# Reading the interface between a minibinder and porcine AWN

The starting design is an 83-residue minibinder that lays one strand alongside a strand of its target and rests a helix on the neighboring surface. That target is the CUB domain of the carbohydrate-binding protein AWN from Sus scrofa. All structures here are models, and every effect on binding is predicted by scoring them, not measured.

Target sequence: CGGVLRDPPGKIFNSDGPQKDCVWTIKVKPHFHVVLAIPPLNLSCGKEYVELLDGPPGSEIIGKICGGISLVFRSSSNIATIKYLRTSGQRASPFHIYYYAD

Starting design: SMVVRIPLSKDLAEARRMMRLGEEFVAFLKREHGITVNLVFDGNKSMTFTFKKKDFQAFLDLFAEAVKKNGLPPILEVRPSNN

Predicted starting complex, target first:
């Protein structure tokens, strides 16, 4: 799971697997912004969540999401990062996140 | 700061109800959590909330509860701003 994604538009898919943490970094052309369309996620709040970062890995965390809201995020630069995290023993809930250049 | 835009219903009566709920939510955030949010309407088309980045997580969590209880639309368009 995870990786660097450079060909918007596209889709991130999360599924159950051995890895607890998955990191996707979306990079678009330098004068464009990353747009993430996050549908309402049905995650186990408190046990798994998605972190949204405005930039590459290590950037400021904008927020943590587990569900209930559809969110369209536009990054301040040409890079945005999505991290999926879960606690030990928690099955990974499937979800899709869509990405575009703007 | 963080800028959160919510598109309003094309049905005028529902759009006005959503605008009232937005105003109530901003008042609630200030009263109960000390969070200051500036709310601006673009006619009946959308409403925009602007506030400090540090308050974004609390805004999200409380908005999700408001969606469940009040029927606010669950769609947020979010961007950081340099102002």
């Amino acid at each position: 799971c995870g990786g660097v994604l450079r060909d918007p538009p596209g889709k991130i898919f999360n599924s159950d697997g051995p890895q607890k943490d998955c990191v996707w970094t979306i990079k678009v052309k330098p004068h464009f912004h990353v747009v993430l369309a996050i549908p309402p996620l049905n995650l186990s709040c408190g046990k798994e969540y998605v972190e949204l970062l405005d930039g590459p890995p290590g950037s400021e965390i904008i927020g943590k999401i587990c569900g209930g809201i559809s969110l369209v995020f536009r990054s301040s630069s040409n890079i945005a990062t999505i991290k999926y995290l879960r606690t030990s023993g928690q099955r990974a809930s499937p979800f899709h996140i869509y990405y575009y250049a703007d | 700061s963080m800028v959160v835009r919510i598109p309003l219903s094309k049905d005028l009566a529902e759009a006005r109800r959503m605008m009232r709920l937005g105003e109530e939510f901003v008042a609630f955030l200030k009263r109960e959590h000390g969070i200051t949010v500036n709310l601006v309407f673009d006619g009946n088309k959308s409403m925009t909330f602007t506030f400090k980045k540090k308050d974004f997580q609390a805004f999200l969590d409380l908005f999700a509860e408001a969606v469940k209880k009040n029927g606010l639309p669950p769609i947020l368009e979010v961007r950081p701003s340099n102002n």

On binder strand 4 and the loop before it, Pro74, Leu76 and Val78 form backbone hydrogen bonds along target Ser70, Val72 and Arg74. The strand's side chains cover target Ile69, Leu71 and Phe73. From binder helix 2, Phe56 and Gln57 meet the target stretch from Ile62 to Lys64, while Ala64 leans on target Ile69.

Each round is compared with the reference, meaning the best design up to that point.

## Around target Ile62 and along the paired strand

Round 1 makes Met2Val in binder strand 1, and the variant ranks lower. Methionine only grazes target Ile62, and valine keeps no lasting contact at all. The short, branched side chain probably lacks the reach.

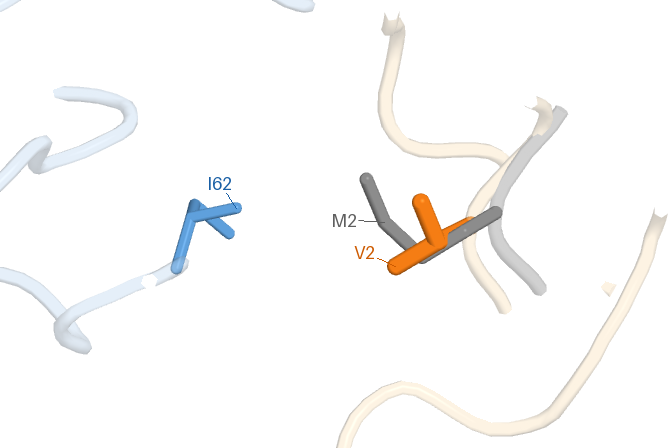
Met2Val beside target Ile62, with the old side chain in gray, the new one in orange and the target in blue. Here and below, any dashes link polar atoms that lie close in one sampled model; the text follows the consensus of the predictions, so the two can differ.

Round 2 tries Gln57Glu in helix 2, and predicted affinity is far lower. Glutamine lies against target Lys64 and hydrogen-bonds to its backbone, whereas the glutamate variant cannot be placed reliably. The side chains are similar in shape, but a carboxylate cannot donate a hydrogen bond, which may be what this site requires.

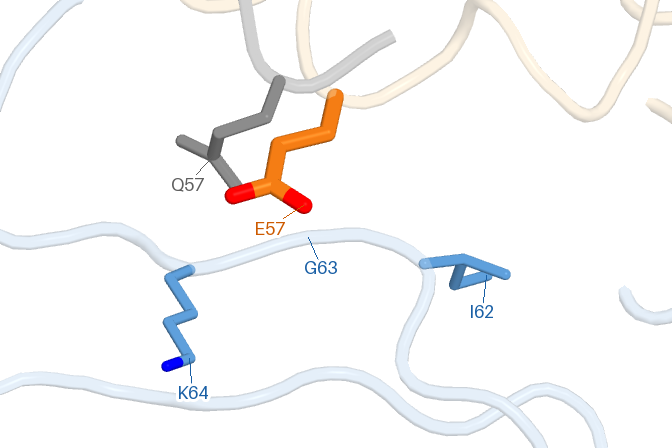
Gln57Glu with target Ile62, Gly63 and Lys64.

Met2Leu, in round 3, leaves the ranking about the same. Leucine brushes target Ile62 as methionine does, and binder Pro80 picks up target Ser76. A nonpolar side chain longer than valine seems adequate, but the reference keeps Met2.

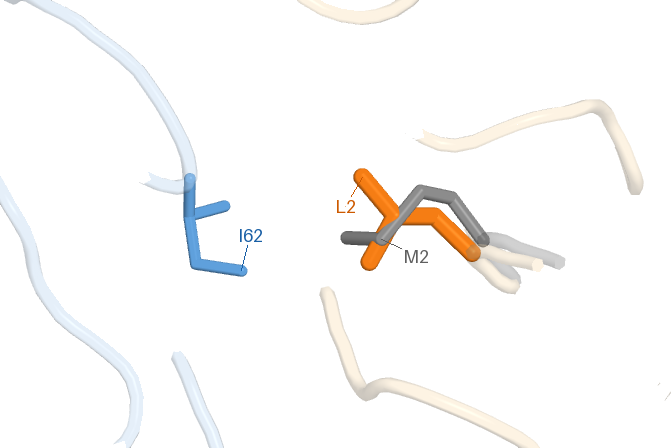
Met2Leu next to target Ile62.

Round 4 combines Phe56Ile in helix 2 with Glu77Pro in strand 4, and the pair is computed to be highly unfavorable. In the reference, Phe56 covers target Ile62 and Gly63, while Glu77 skims target Val72. The variant has no dependable binding pose. Losing the ring could spoil the packing, and proline could distort the paired strand, but this round cannot separate the two.

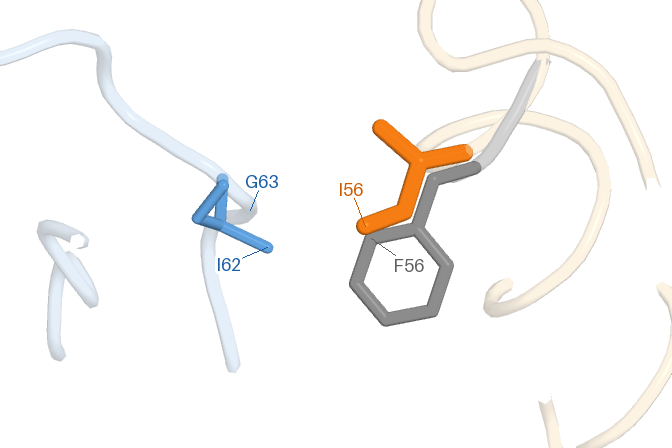
Phe56Ile near target Ile62 and Gly63, with the variant laid onto the earlier design's pose.

In round 5, Glu77Asp is inferior by the score. Either acid makes only glancing contact with target Val72, but binder Arg79 now presses against target Arg74. Repulsion between those positive charges may contribute, as may aspartate's poor fit to strand conformations. The starting design remains the reference.

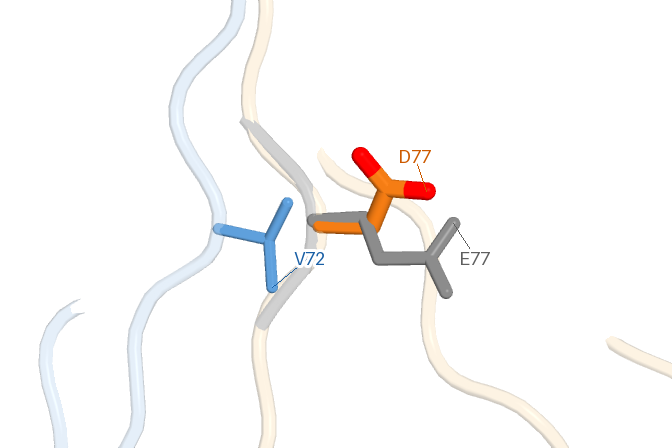
Glu77Asp beside target Val72.

## Helix 2 and the loop facing target Ile69 and Ser70

Round 6 introduces Leu60Tyr in helix 2, which is predicted to boost binding. Leucine hardly reaches target Ile69 and Leu71. Tyrosine settles against target Ile65 and Ile69 and hydrogen-bonds to the backbone of target Gly67. Nearby, binder Val67 and Pro74 gain contact with target Ile69, and binder Ile75 with target Ser70. The larger ring plausibly seats the helix and loop more snugly on this nonpolar patch. Tyr60 is carried forward.

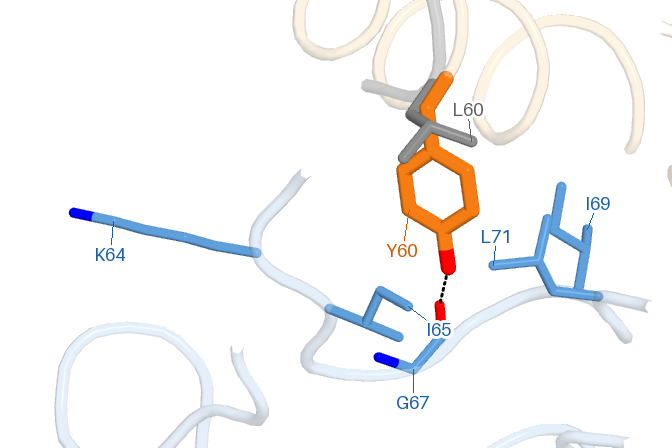
Leu60Tyr among target Lys64, Ile65, Gly67, Ile69 and Leu71.

Round 7 pairs Tyr60Glu with the loop substitution Pro74Met, and the design ranks far lower. Both original residues rest on target Ile69, and Pro74 also bonds through its backbone to target Ser70. No trustworthy pose emerges for the variant. A charge on the nonpolar patch is a likely cost, and the loop may also miss proline's rigidity, though neither effect is isolated.

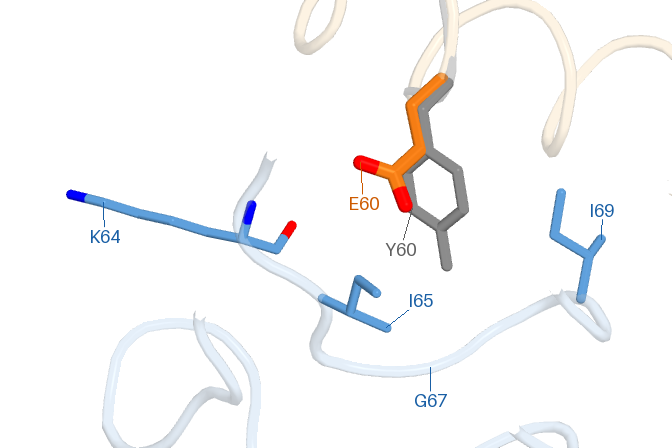
Tyr60Glu overlaid on the earlier design's pose, with target Lys64, Ile65, Gly67 and Ile69.

Round 8 brings Phe51Met in strand 3 and Ile75Thr in the loop, and predicted affinity is higher. Binder position 51 has no persistent target contact in either form. Threonine keeps isoleucine's packing against target Ser70 and adds a hydrogen bond to it, a natural match for a small polar partner. Binder Tyr60 also gains target Leu71, while Phe56 loses target Gly63 and Pro74 loses target Ile69. The new bond is an appealing explanation, but Met51 could act through the binder's fold. Both substitutions enter the reference.

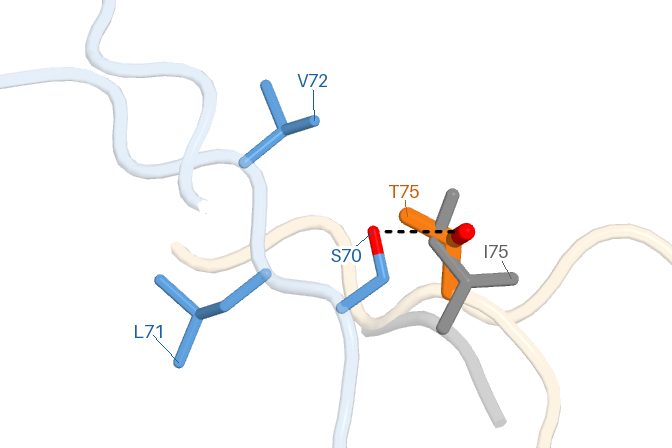
Ile75Thr with target Ser70, Leu71 and Val72.

Thr75Ser, in round 9, is predicted to diminish binding. Serine retains a hydroxyl, yet it loses the hydrogen bond and only grazes target Ser70. Threonine's methyl group probably supplies packing and helps hold the hydroxyl in a useful orientation.

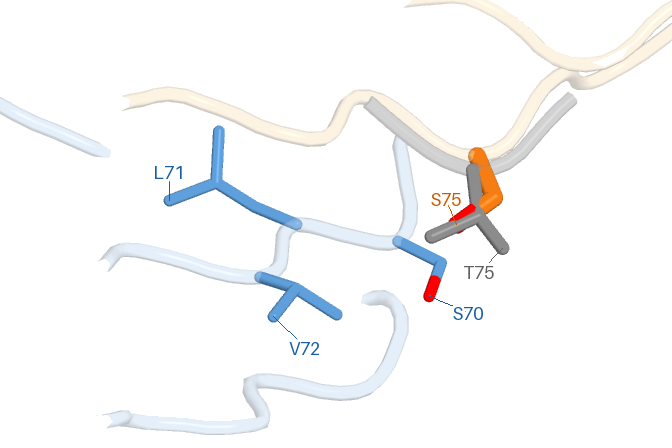
Thr75Ser facing target Ser70, Leu71 and Val72.

## The margins of the contact surface

Round 10 tests Met2Gln, which is far inferior by the score. In the current reference Met2 sits firmly against target Ile62, while the glutamine variant finds no convincing placement. Glutamine is about as long as methionine but polar. Taken with the valine and leucine results, this suggests that the position needs both reach and nonpolar character.

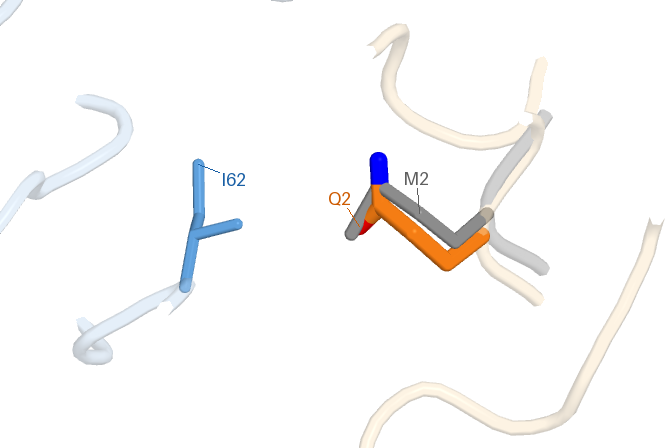
Met2Gln near target Ile62.

With Glu77Leu in round 11, predicted affinity is much lower. Glutamate has only a marginal contact with target Val72, and the variant's pose is too uncertain to interpret. The contacts do not explain so large a drop.

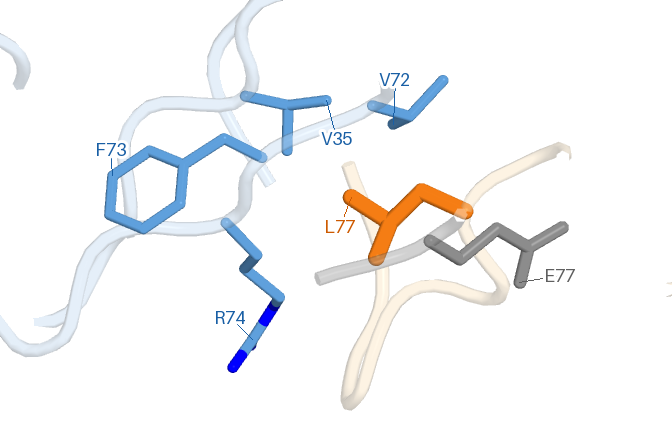
Glu77Leu laid onto the earlier design's pose, with target Val35, Val72, Phe73 and Arg74.

Round 12 places Pro73His in the binder loop, and the change is computed to be favorable. Neither residue holds a steady contact with the target, so the interface offers no direct explanation. Releasing proline's backbone constraint might help the loop settle, but that is a guess. His73 joins the reference.

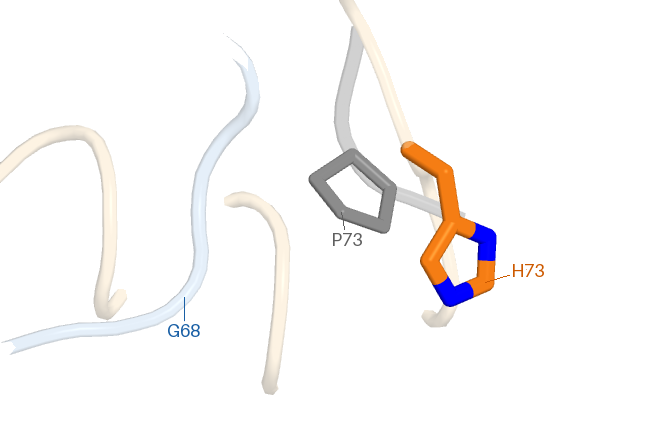
Pro73His with target Gly68.

In round 13, Arg79Pro on strand 4 ranks much lower. Arginine merely brushes target Arg74, yet the proline variant has no well-defined position on the target. Proline lacks a backbone NH and restricts backbone angles, so it may disturb the pairing made by its binder neighbor Val78.

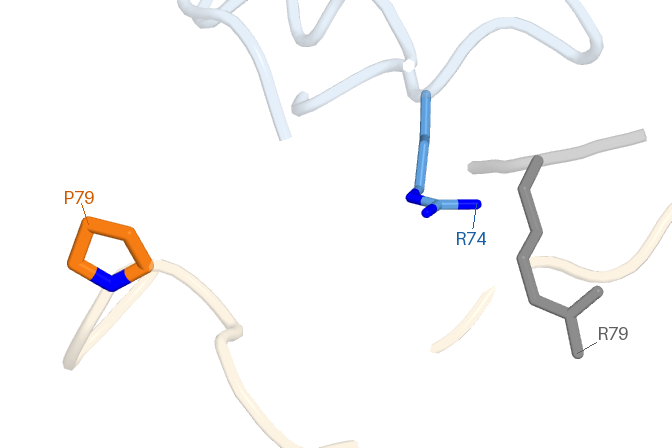
Arg79Pro superimposed on the earlier design's pose, beside target Arg74.

## The target-facing sides of helix 2 and strand 4

Round 14 makes Lys53His and Gln57Glu, both in helix 2, and together they are predicted to diminish binding. In the reference, Lys53 forms a salt bridge with target Glu60, whereas histidine only skims target Glu60 and Ile62. Binder Glu57 still lies against target Gly63 and Lys64 but lacks glutamine's hydrogen bond to the Lys64 backbone. Elsewhere, binder Tyr60 gains a hydrogen bond to the backbone of target Ile69, and binder Ala64 meets target Gly68. These gains apparently fail to offset the lost polar interactions.

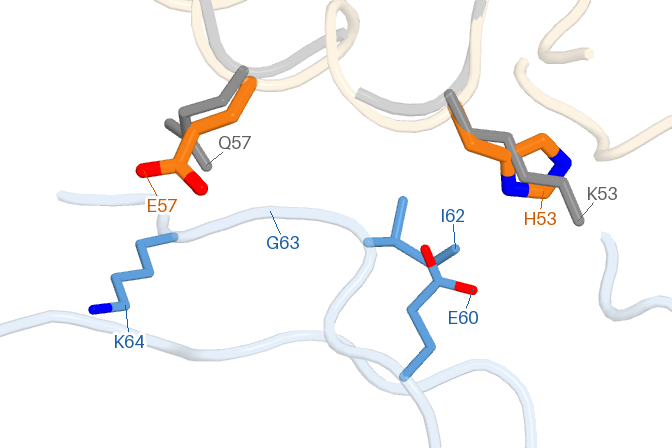
Gln57Glu and Lys53His with target Glu60, Ile62, Gly63 and Lys64.

Round 15 tries Val78Phe, and predicted affinity is essentially unchanged. Phenylalanine preserves the backbone pairing and valine's packing with target Leu71 and Phe73, and extends to target Ile62 and Val72. Binder Leu76, Glu77 and Arg79 also close in on target Leu71, Val72 and Arg74, respectively. The cost of fitting the ring may cancel the benefit of the extra contact. Val78 stays.

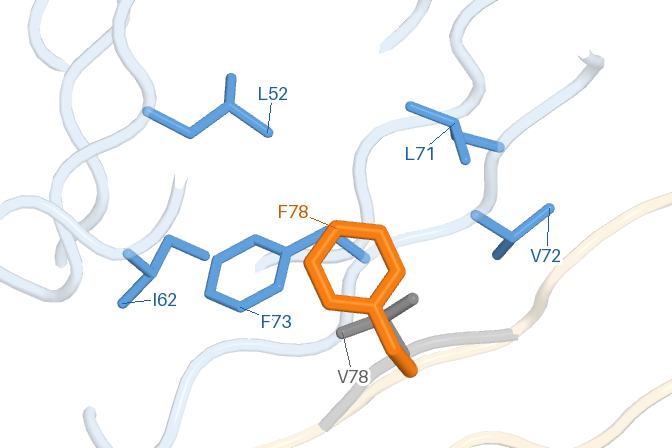
Val78Phe among target Leu52, Ile62, Leu71, Val72 and Phe73.

Round 16 makes the reversion Tyr60Leu, which ranks about level with the reference. Tyrosine here covers target Ile65, Ile69 and Leu71, while leucine retains only Leu71. The contrast with round 6 suggests that tyrosine's advantage depends on its surroundings. Its hydrogen bond to target Gly67 is absent from this reference, and the substitutions adopted since may let leucine sit better. The reference keeps Tyr60.

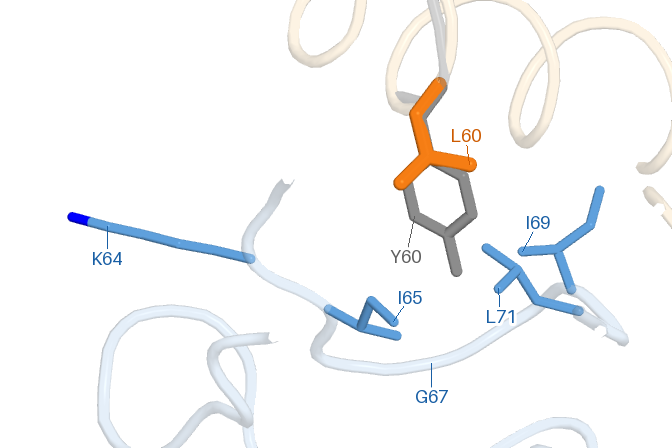
Tyr60Leu with target Lys64, Ile65, Gly67, Ile69 and Leu71.

Round 17 couples Lys53Asn with Gln57Glu, and the result is inferior by the score. Asparagine gives up the salt bridge to target Glu60 and makes no stable contact in its place. Binder Glu57 again packs against target Gly63 and Lys64 without the hydrogen bond, and binder Tyr60 again bonds to the backbone of target Ile69. Because Gln57Glu is unfavorable alone in round 2, the separate cost of replacing Lys53 remains unknown.

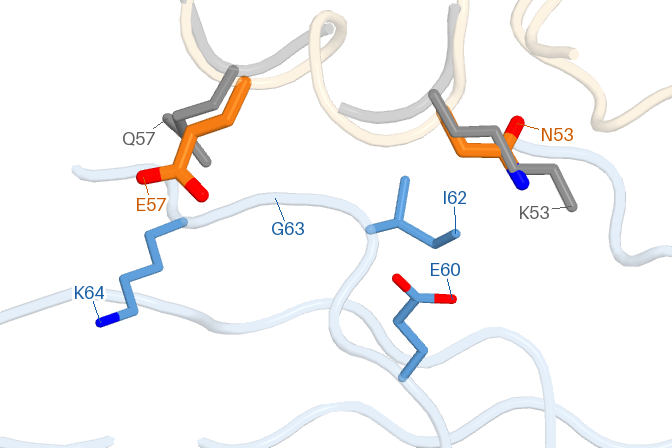
Gln57Glu and Lys53Asn beside target Glu60, Ile62, Gly63 and Lys64.

## The interface as a whole

The best design is the reference established in round 12, carrying Phe51Met, Leu60Tyr, Pro73His and Ile75Thr. It ranks far higher than the start, and its interface is modelled with confidence.

Final design: SMVVRIPLSKDLAEARRMMRLGEEFVAFLKREHGITVNLVFDGNKSMTFTMKKKDFQAFYDLFAEAVKKNGLHPTLEVRPSNN

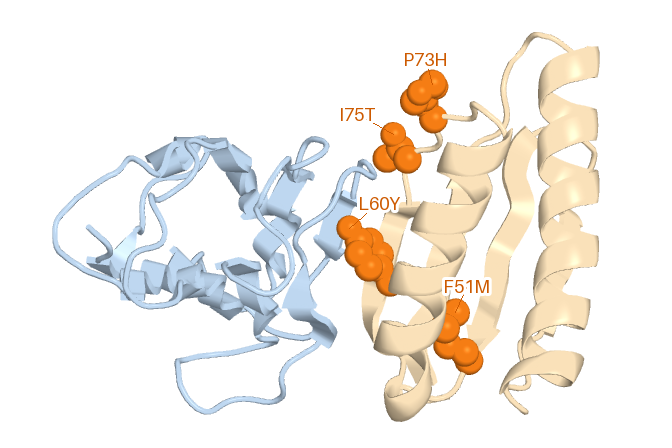
The whole final complex, with the target in pale blue, the binder in pale orange and the side chains that differ from the start as orange spheres.

Against this target, the predictions favor a regular binder strand in which Leu76 and Val78 pair with the backbone of target Ser70, Val72 and Arg74. Nonpolar side chains at binder positions 76, 78 and 80 cover target Ile69, Leu71 and Phe73, with no evident reward for extra bulk at 78. Helix 2 completes that cover through Ala64, Val67 and position 60, where tyrosine is favored in the starting background and leucine does about as well in the final one. Over target Ile62, the favored arrangement has binder Phe56 and a long nonpolar residue at position 2.

Around this core, the predictions favor precisely placed polar groups: glutamine at binder position 57 for the backbone of target Lys64, and threonine over serine at 75 for target Ser70. Binder Lys53 complements target Glu60, though its own contribution is untested, and histidine is preferred to proline at 73 without any steady contact.

The changes to avoid, by these predictions, are glutamate at 57, valine or glutamine at 2, proline at 79, and aspartate or leucine in place of Glu77. Isoleucine at 56, glutamate at 60, methionine at 74 and proline at 77 also warrant caution, although each appears only alongside another substitution.